# Mutating a minibinder against a phage head closure protein

A phenylalanine sits on a short helix of the phage head closure protein from Bacillota, in a patch it shares with two tyrosines and several charged side chains. This protein was the target for a 90-residue helical minibinder.

Target sequence: MRKDKELVLIKQEYKFDELKNQIPYGEPRRKPVLCSESSVSRNEFYSAGNKGFKPEKVFSIYSFEYDNEALVEFEGQTYSVIRSYVTSYKDIELTCERNIGQ

Starting binder: QNEEEEIKKLFEILLSLVKRISKMIEKKEITKKEFAAALKIIVILAAEIYERLKKNGGDDGSNEDAEEFYEMMISILRRLVLKWEEAQKQ

Backbone model:
């Protein structure tokens, strides 16, 4: 499937505070990459909903682009990566959910 | 036989080189001559993978995998050249 859309991979830097908790440090690094986009199936959507998150999107990107980023941005909306799965020698799928705010 | 595994091995070698060259550009530890040599090696590896993907296309008559690989390689090469050019600006 052709990758013709933009996904921004977001990597938050962290440091440790005095209580050894990881806290954010500085501005996140942003890396735009090519992606293909599809919607999560209805069954997967309902199965995941009980965890307080609702998976909505699957993005396929080139596997060499991915460095375990936990956040991505697509068309102005931020998503959390809840799962990644290598689908070929060059492709990785990111299953993503939008945080439904408190 | 394991044609898919051979393609994967060749691609891993190619990506390893791309990553190393990318780091050397960022650290300004690569000369123009070395960068040109690296690009030549990348093209040779890419051509080998492309030809193997074409052969593996089979009776479905599709070069779709080869064309997707070609598009990916264009993106990789463009990014390397742009990174090189940006590093030269200081």
């Amino acid at each position: 499937m052709r990758k013709d859309k933009e996904l921004v991979l977001i990597k938050q830097e962290y440091k440790f505070d005095e209580l050894k908790n990881q806290i954010p440090y500085g501005e996140p690094r942003r890396k735009p990459v090519l992606c293909s986009e599809s919607s999560v199936s209805r069954n997967e959507f309902y199965s995941a909903g009980n965890k307080g998150f609702k998976p909505e999107k699957v993005f396929s990107i080139y596997s060499f682009e991915y460095d375990n980023e936990a956040l991505v941005e697509f068309e102005g909306q931020t998503y959390s990566v809840i799962r990644s799965y290598v689908t070929s020698y060059k492709d990785i799928e990111l299953t993503c959910e939008r945080n439904i705010g408190q | 036989q394991n044609e898919e595994e051979e393609i994967k091995k060749l691609f891993e070698i190619l990506l390893s080189l791309v990553k190393r060259i990318s780091k050397m550009i960022e650290k300004k530890e690569i000369t123009k001559k070395e960068f040109a040599a690296a690009l030549k090696i990348i093209v040779i590896l890419a051509a080998e993978i492309y030809e193997r993907l074409k052969k593996n296309g089979g009776d479905d008559g599709s070069n779709e995998d080869a064309e997707e690989f070609y598009e990916m390689m264009i993106s990789i090469l463009r990014r390397l050249v742009l990174k090189w050019e940006e590093a030269q600006k200081q």

All structures and binding outcomes here were computed, and none was measured. Each trial mutated the best design so far, beginning with a binder that could not be placed reliably on the target.

## Trial 1: E71D

Following E71D, the complex was predicted to be less stable. The mutation shortened an acidic side chain on binder helix 3, but neither version had a dependable pose to explain the drop. The starting design was kept.

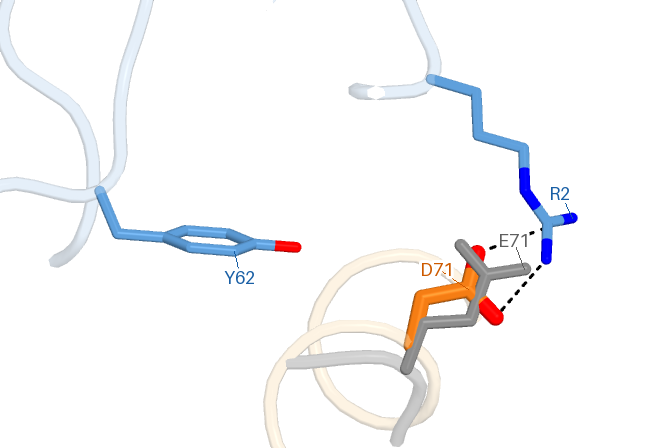
E71D near target R2 and Y62, with the old side chain gray, the new one orange and target residues blue. In every panel, a dashed line is a polar contact in that particular model; the text counts only contacts that most of the models share.

## Trial 2: K8V, F69I and I76V

In silico, K8V, F69I and I76V lowered affinity. They removed a charge from helix 1 and shrank two hydrophobic side chains on helix 3. Placement remained too uncertain to interpret, and the set was dropped.

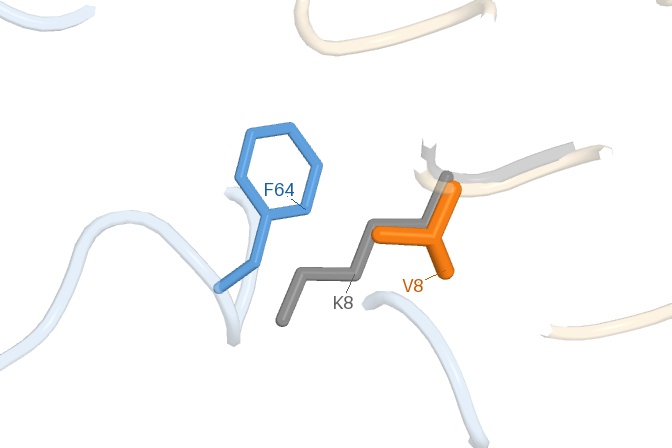
K8V and target F64, with the old binder laid onto the new pose.

## Trial 3: E71G, M72L and S75V

The binder carrying E71G, M72L and S75V underperformed the starting design in predicted binding and was discarded. Glycine and valine tend to suit helices poorly, so helix 3 may have suffered, though there were no trustworthy contacts to compare.

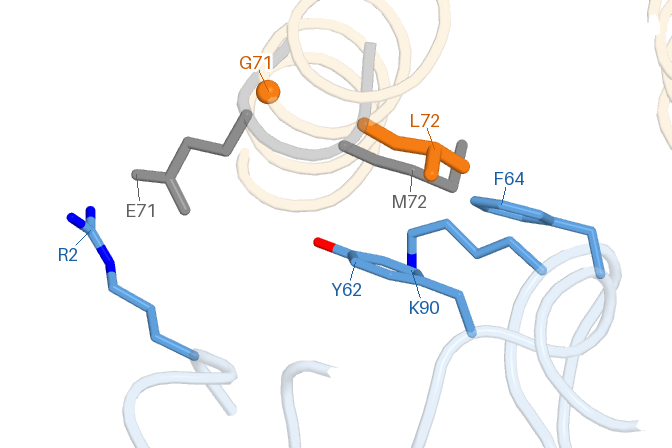
M72L and E71G with target R2, Y62, F64 and K90.

## Trial 4: K8A

With K8A, the modelled complex was more stable. The binder now took up a defined pose, in which A8 on helix 1 just grazed target Y89. So faint a contact suggests that removing the long, charged lysine mattered more than anything alanine added. K8A was carried forward.

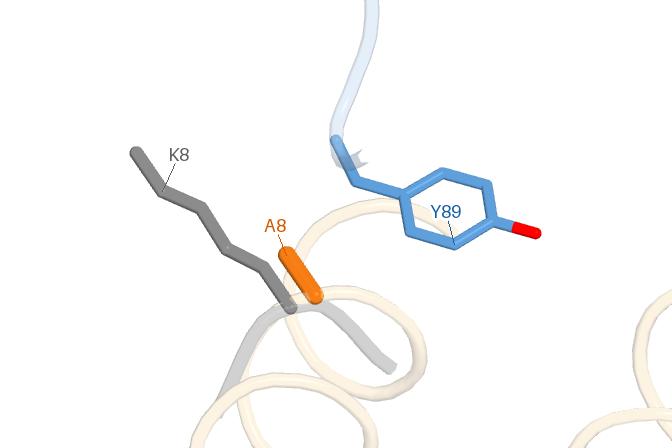
K8A beside target Y89.

## Trial 5: F11Q, E71D and R79H

Together, F11Q, E71D and R79H raised computed affinity by a large margin, and all were kept. On binder helix 3, R79 had formed a salt bridge with target E65, but had also held its positive charge near target K31. H79 instead hydrogen-bonded to that lysine and packed against target F64. A mostly neutral ring with polar nitrogens plausibly suits a spot between a cation and an aromatic group.

Binder Q11 lay against target Y89 as F11 had, but no longer reached target K90. Position 71 went from brushing target R2 and Y62 to brushing L34.

The pose also shifted, bringing binder E12 onto target Y89 and binder L15 onto target Y89 and K90. Binder I7 left target Y89, binder M72 left target F64, and binder E68 moved away from the like charge of target D91. With so much moving, no single mutation could take the credit.

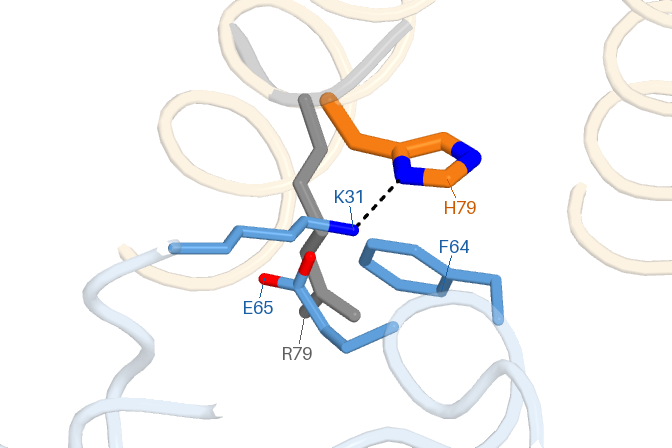
R79H with target K31, F64 and E65, the old binder overlaid on the new pose.

## Trial 6: E12N, L15I and K19F

The variant with E12N, L15I and K19F outperformed the best design so far in predicted binding and replaced it. On helix 1, N12 preserved the contact with target Y89, and I15 those with target F64, Y89 and K90. F19 gave up the lysine's hydrogen bonds to target S63 and the Y89 backbone, but still rested on target S63 and F64. Binder M72 also returned to target F64. More hydrophobic surroundings for that ring may have outweighed the lost bonds, although the mutations were not tested separately.

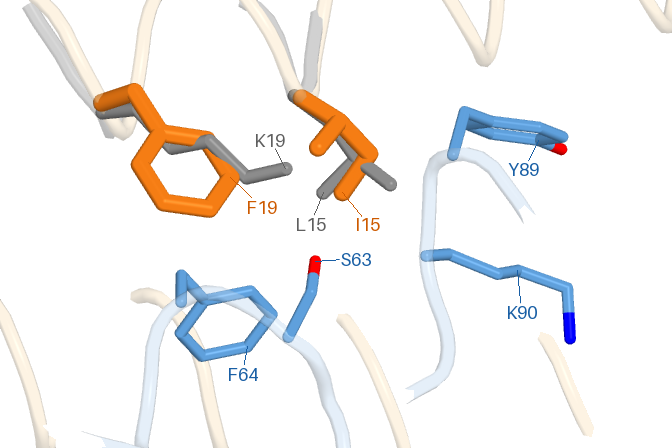
L15I and K19F with target S63, F64, Y89 and K90.

## Trial 7: H79F

After H79F, the computed complex was less stable, so histidine stayed. Phenylalanine still met target F64, but could not hydrogen-bond to target K31. Packing was also lost between binder N12, I15 and M72 and target Y89, K90 and F64, respectively. A ring alone was apparently no substitute for histidine.

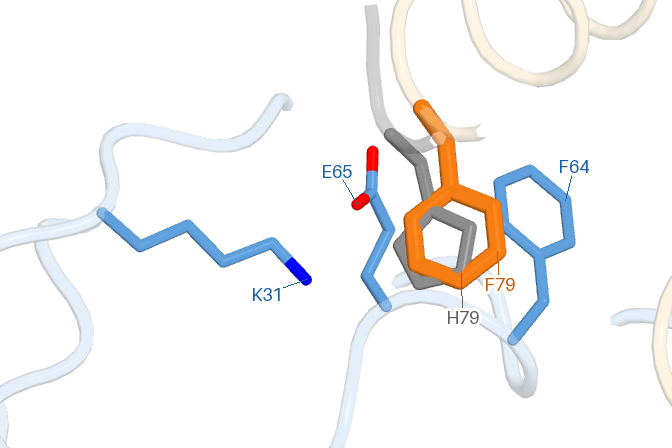
H79F among target K31, F64 and E65.

## Trial 8: K9E, E48D and H79F

K9E, E48D and H79F were predicted to lower affinity sharply and were rejected. Binder positions 9 and 48, on helices 1 and 2, had no consistent target contact before or after. F79 again lacked the hydrogen bond to target K31, and binder L82 also left that lysine. Binder M72 traded packing on target F64 for a backbone hydrogen bond to target Y62, while binder E26 moved away from target D67. These changes did not clearly explain a larger drop than with H79F alone.

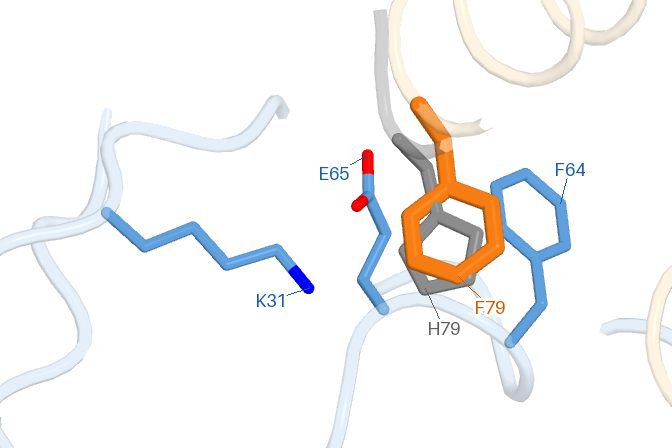
H79F with target K31, F64 and E65.

## Trial 9: K9E

Carrying only K9E, the binder roughly matched the best design so far in predicted binding. Neither side chain engaged the target steadily, which probably made the charge reversal tolerable. The mutation was not adopted.

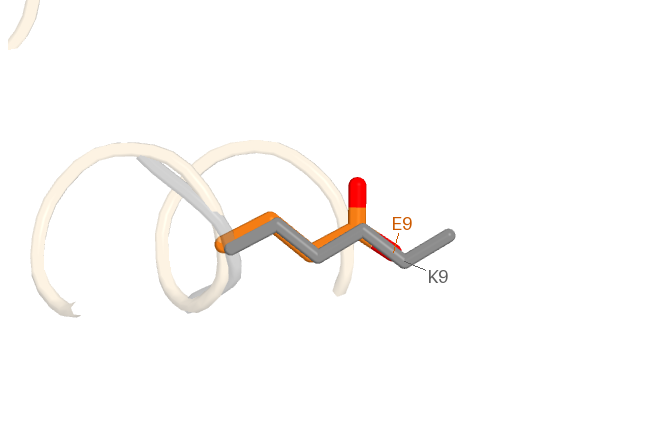
K9E, with no target residue close enough to draw.

## Trial 10: I15M, F19N and H79F

Following I15M, F19N and H79F, the modelled complex was less stable, and none was kept. M15 retained isoleucine's partners, but the small, polar N19 lost target S63 and only skimmed F64. F79 once more offered target K31 no hydrogen bond.

Binder V18 and N12 came off target F64 and Y89, respectively, although binder M72 gained contacts with target Y62 and Y89. Thinner packing around target F64 may have contributed, but H79F had already been unfavorable by itself.

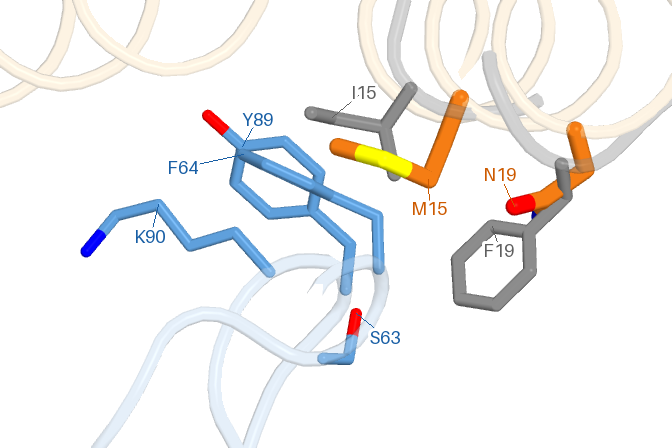
I15M and F19N with target S63, F64, Y89 and K90.

## Trial 11: N12A, M72A and S75Y

In silico, N12A, M72A and S75Y greatly reduced affinity, so the set was dropped. A12 lost target Y89, and A72 kept target Y62 and K90 but lost F64. The bulky Y75 added target L34 to serine's partners, Y62 and F64.

Although binder F69 gained target Y89, binder I15 lost target F64 and K90, and binder H79 lost its bond to target K31. Tyrosine may have crowded the interface while the alanines left gaps.

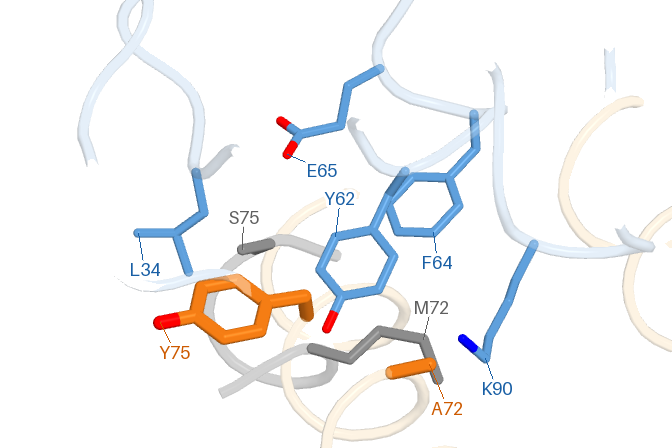
S75Y and M72A with target L34, Y62, F64, E65 and K90.

## Trial 12: Q11K, S75D and K83F

The binder bearing Q11K, S75D and K83F fell far below the best design so far in predicted binding and was discarded. Previously, Q11 had contacted target Y89, S75 had nestled against target Y62 and F64, and K83 had formed a salt bridge with target D67. The variant had no reliable pose. Burying aspartate against aromatic rings could be costly, as could losing the salt bridge, but the cause remained unresolved.

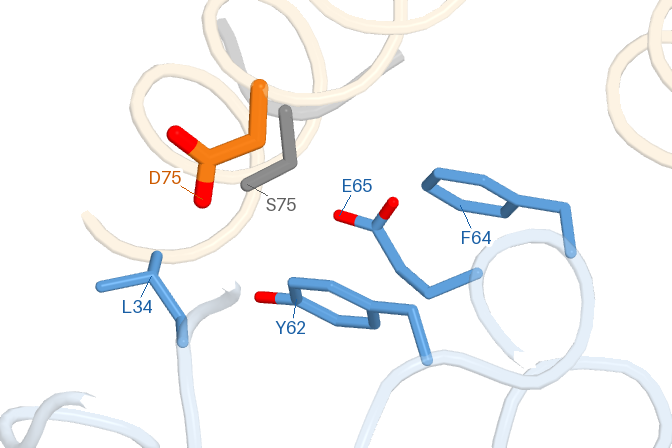
S75D with target L34, Y62, F64 and E65, the variant laid onto the earlier design's pose.

## Trial 13: Y50E

With Y50E, the complex was predicted to be about equally stable. This helix 2 position made no lasting target contact as either an aromatic or an acidic residue, consistent with its lying outside the interface. Tyrosine was retained.

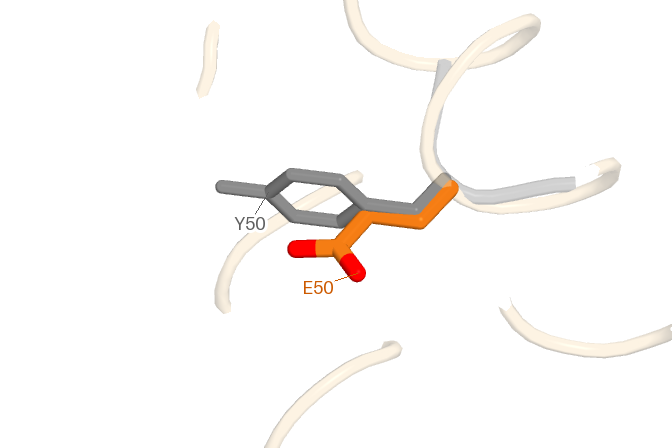
Y50E, with no target residue near enough to appear.

## Trial 14: N12M, L82N and E86K

N12M, L82N and E86K left computed affinity essentially unchanged and were not carried forward. M12 still lay against target Y89, while N82 lost leucine's contact with target K31. E86 had paired with target R29, whereas K86 faced that arginine with a like charge and formed a salt bridge with target E13. Binder K83 lost its bridge to target D67. The new pairing may have offset the losses, or this end of helix 3 may contribute little.

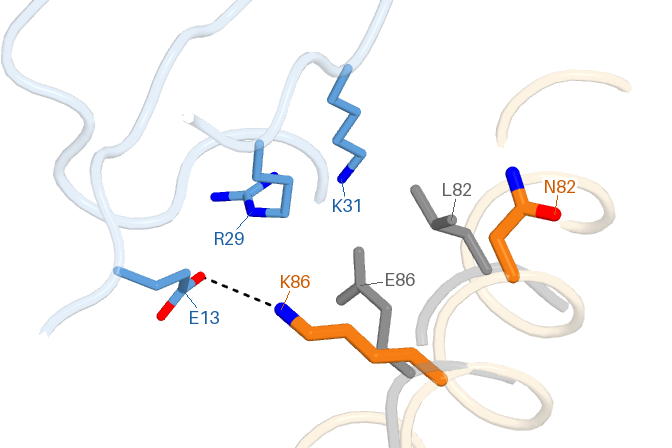
E86K and L82N with target E13, R29 and K31.

## Trial 15: D71E

The D71E binder was about level with the best design so far in modelled binding. Both acids formed a salt bridge with target R2, suggesting that either length served in this pose. Aspartate stayed.

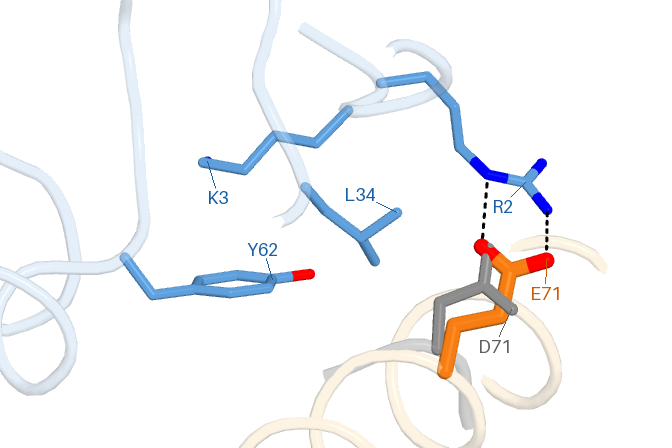
D71E with target R2, K3, L34 and Y62.

## Trial 16: E26S, G57A and H79S

After E26S, G57A and H79S, the predicted complex was much less stable, and all were rejected. S26 removed a negative charge from helix 1 near target D67, and position 57, in a binder loop, remained without steady target contact. S79 hydrogen-bonded to target K31 and E65 and still touched F64.

Those contacts did not explain the drop. Further along helix 3, however, binder L82 lost target K31 and binder K83 lost its bridge to target D67. Serine may have seated the helix less well, or the loop may have needed glycine's flexibility.

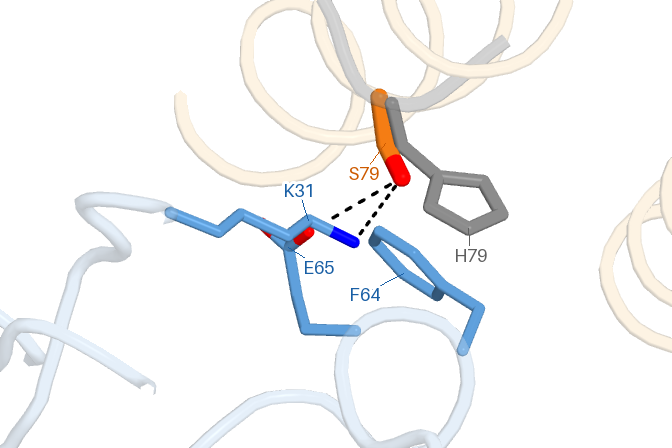
H79S with target K31, F64 and E65.

## What this target wants from a binder

The best design overall came from trial 6. It carried K8A, F11Q, E12N, L15I, K19F, E71D and R79H, had a confidently modelled interface, and was predicted to bind far better than the start.

Final binder: QNEEEEIAKLQNILISLVFRISKMIEKKEITKKEFAAALKIIVILAAEIYERLKKNGGDDGSNEDAEEFYDMMISILRHLVLKWEEAQKQ

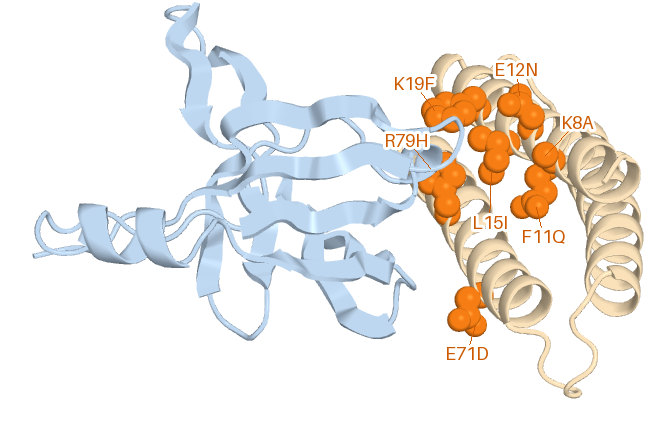
The final complex, with the target pale blue, the binder pale orange and side chains that differ from the start as orange spheres.

The predictions favored two helices enclosing target F64, with hydrophobic side chains at binder positions 15, 18, 19, 72 and 76 and a small serine at 75. Binder Q11 and N12 covered target Y89, and alanine did better than lysine at nearby position 8. At binder position 79, the preferred residue was histidine, which combined ring packing on target F64 with a hydrogen bond to target K31.

Around this core, binder R78 hydrogen-bonded to the backbone of target P32, and binder D71, K83 and E86 paired with target R2, D67 and R29, respectively. Either acid served at 71, and the other two pairings appeared replaceable.

The clearest mutation to avoid was H79F. With less certainty, because they came in combinations, the predictions also disfavored serine at binder position 79, a bulky or charged residue at 75, and smaller residues at 19 and 72 that withdrew packing from target F64.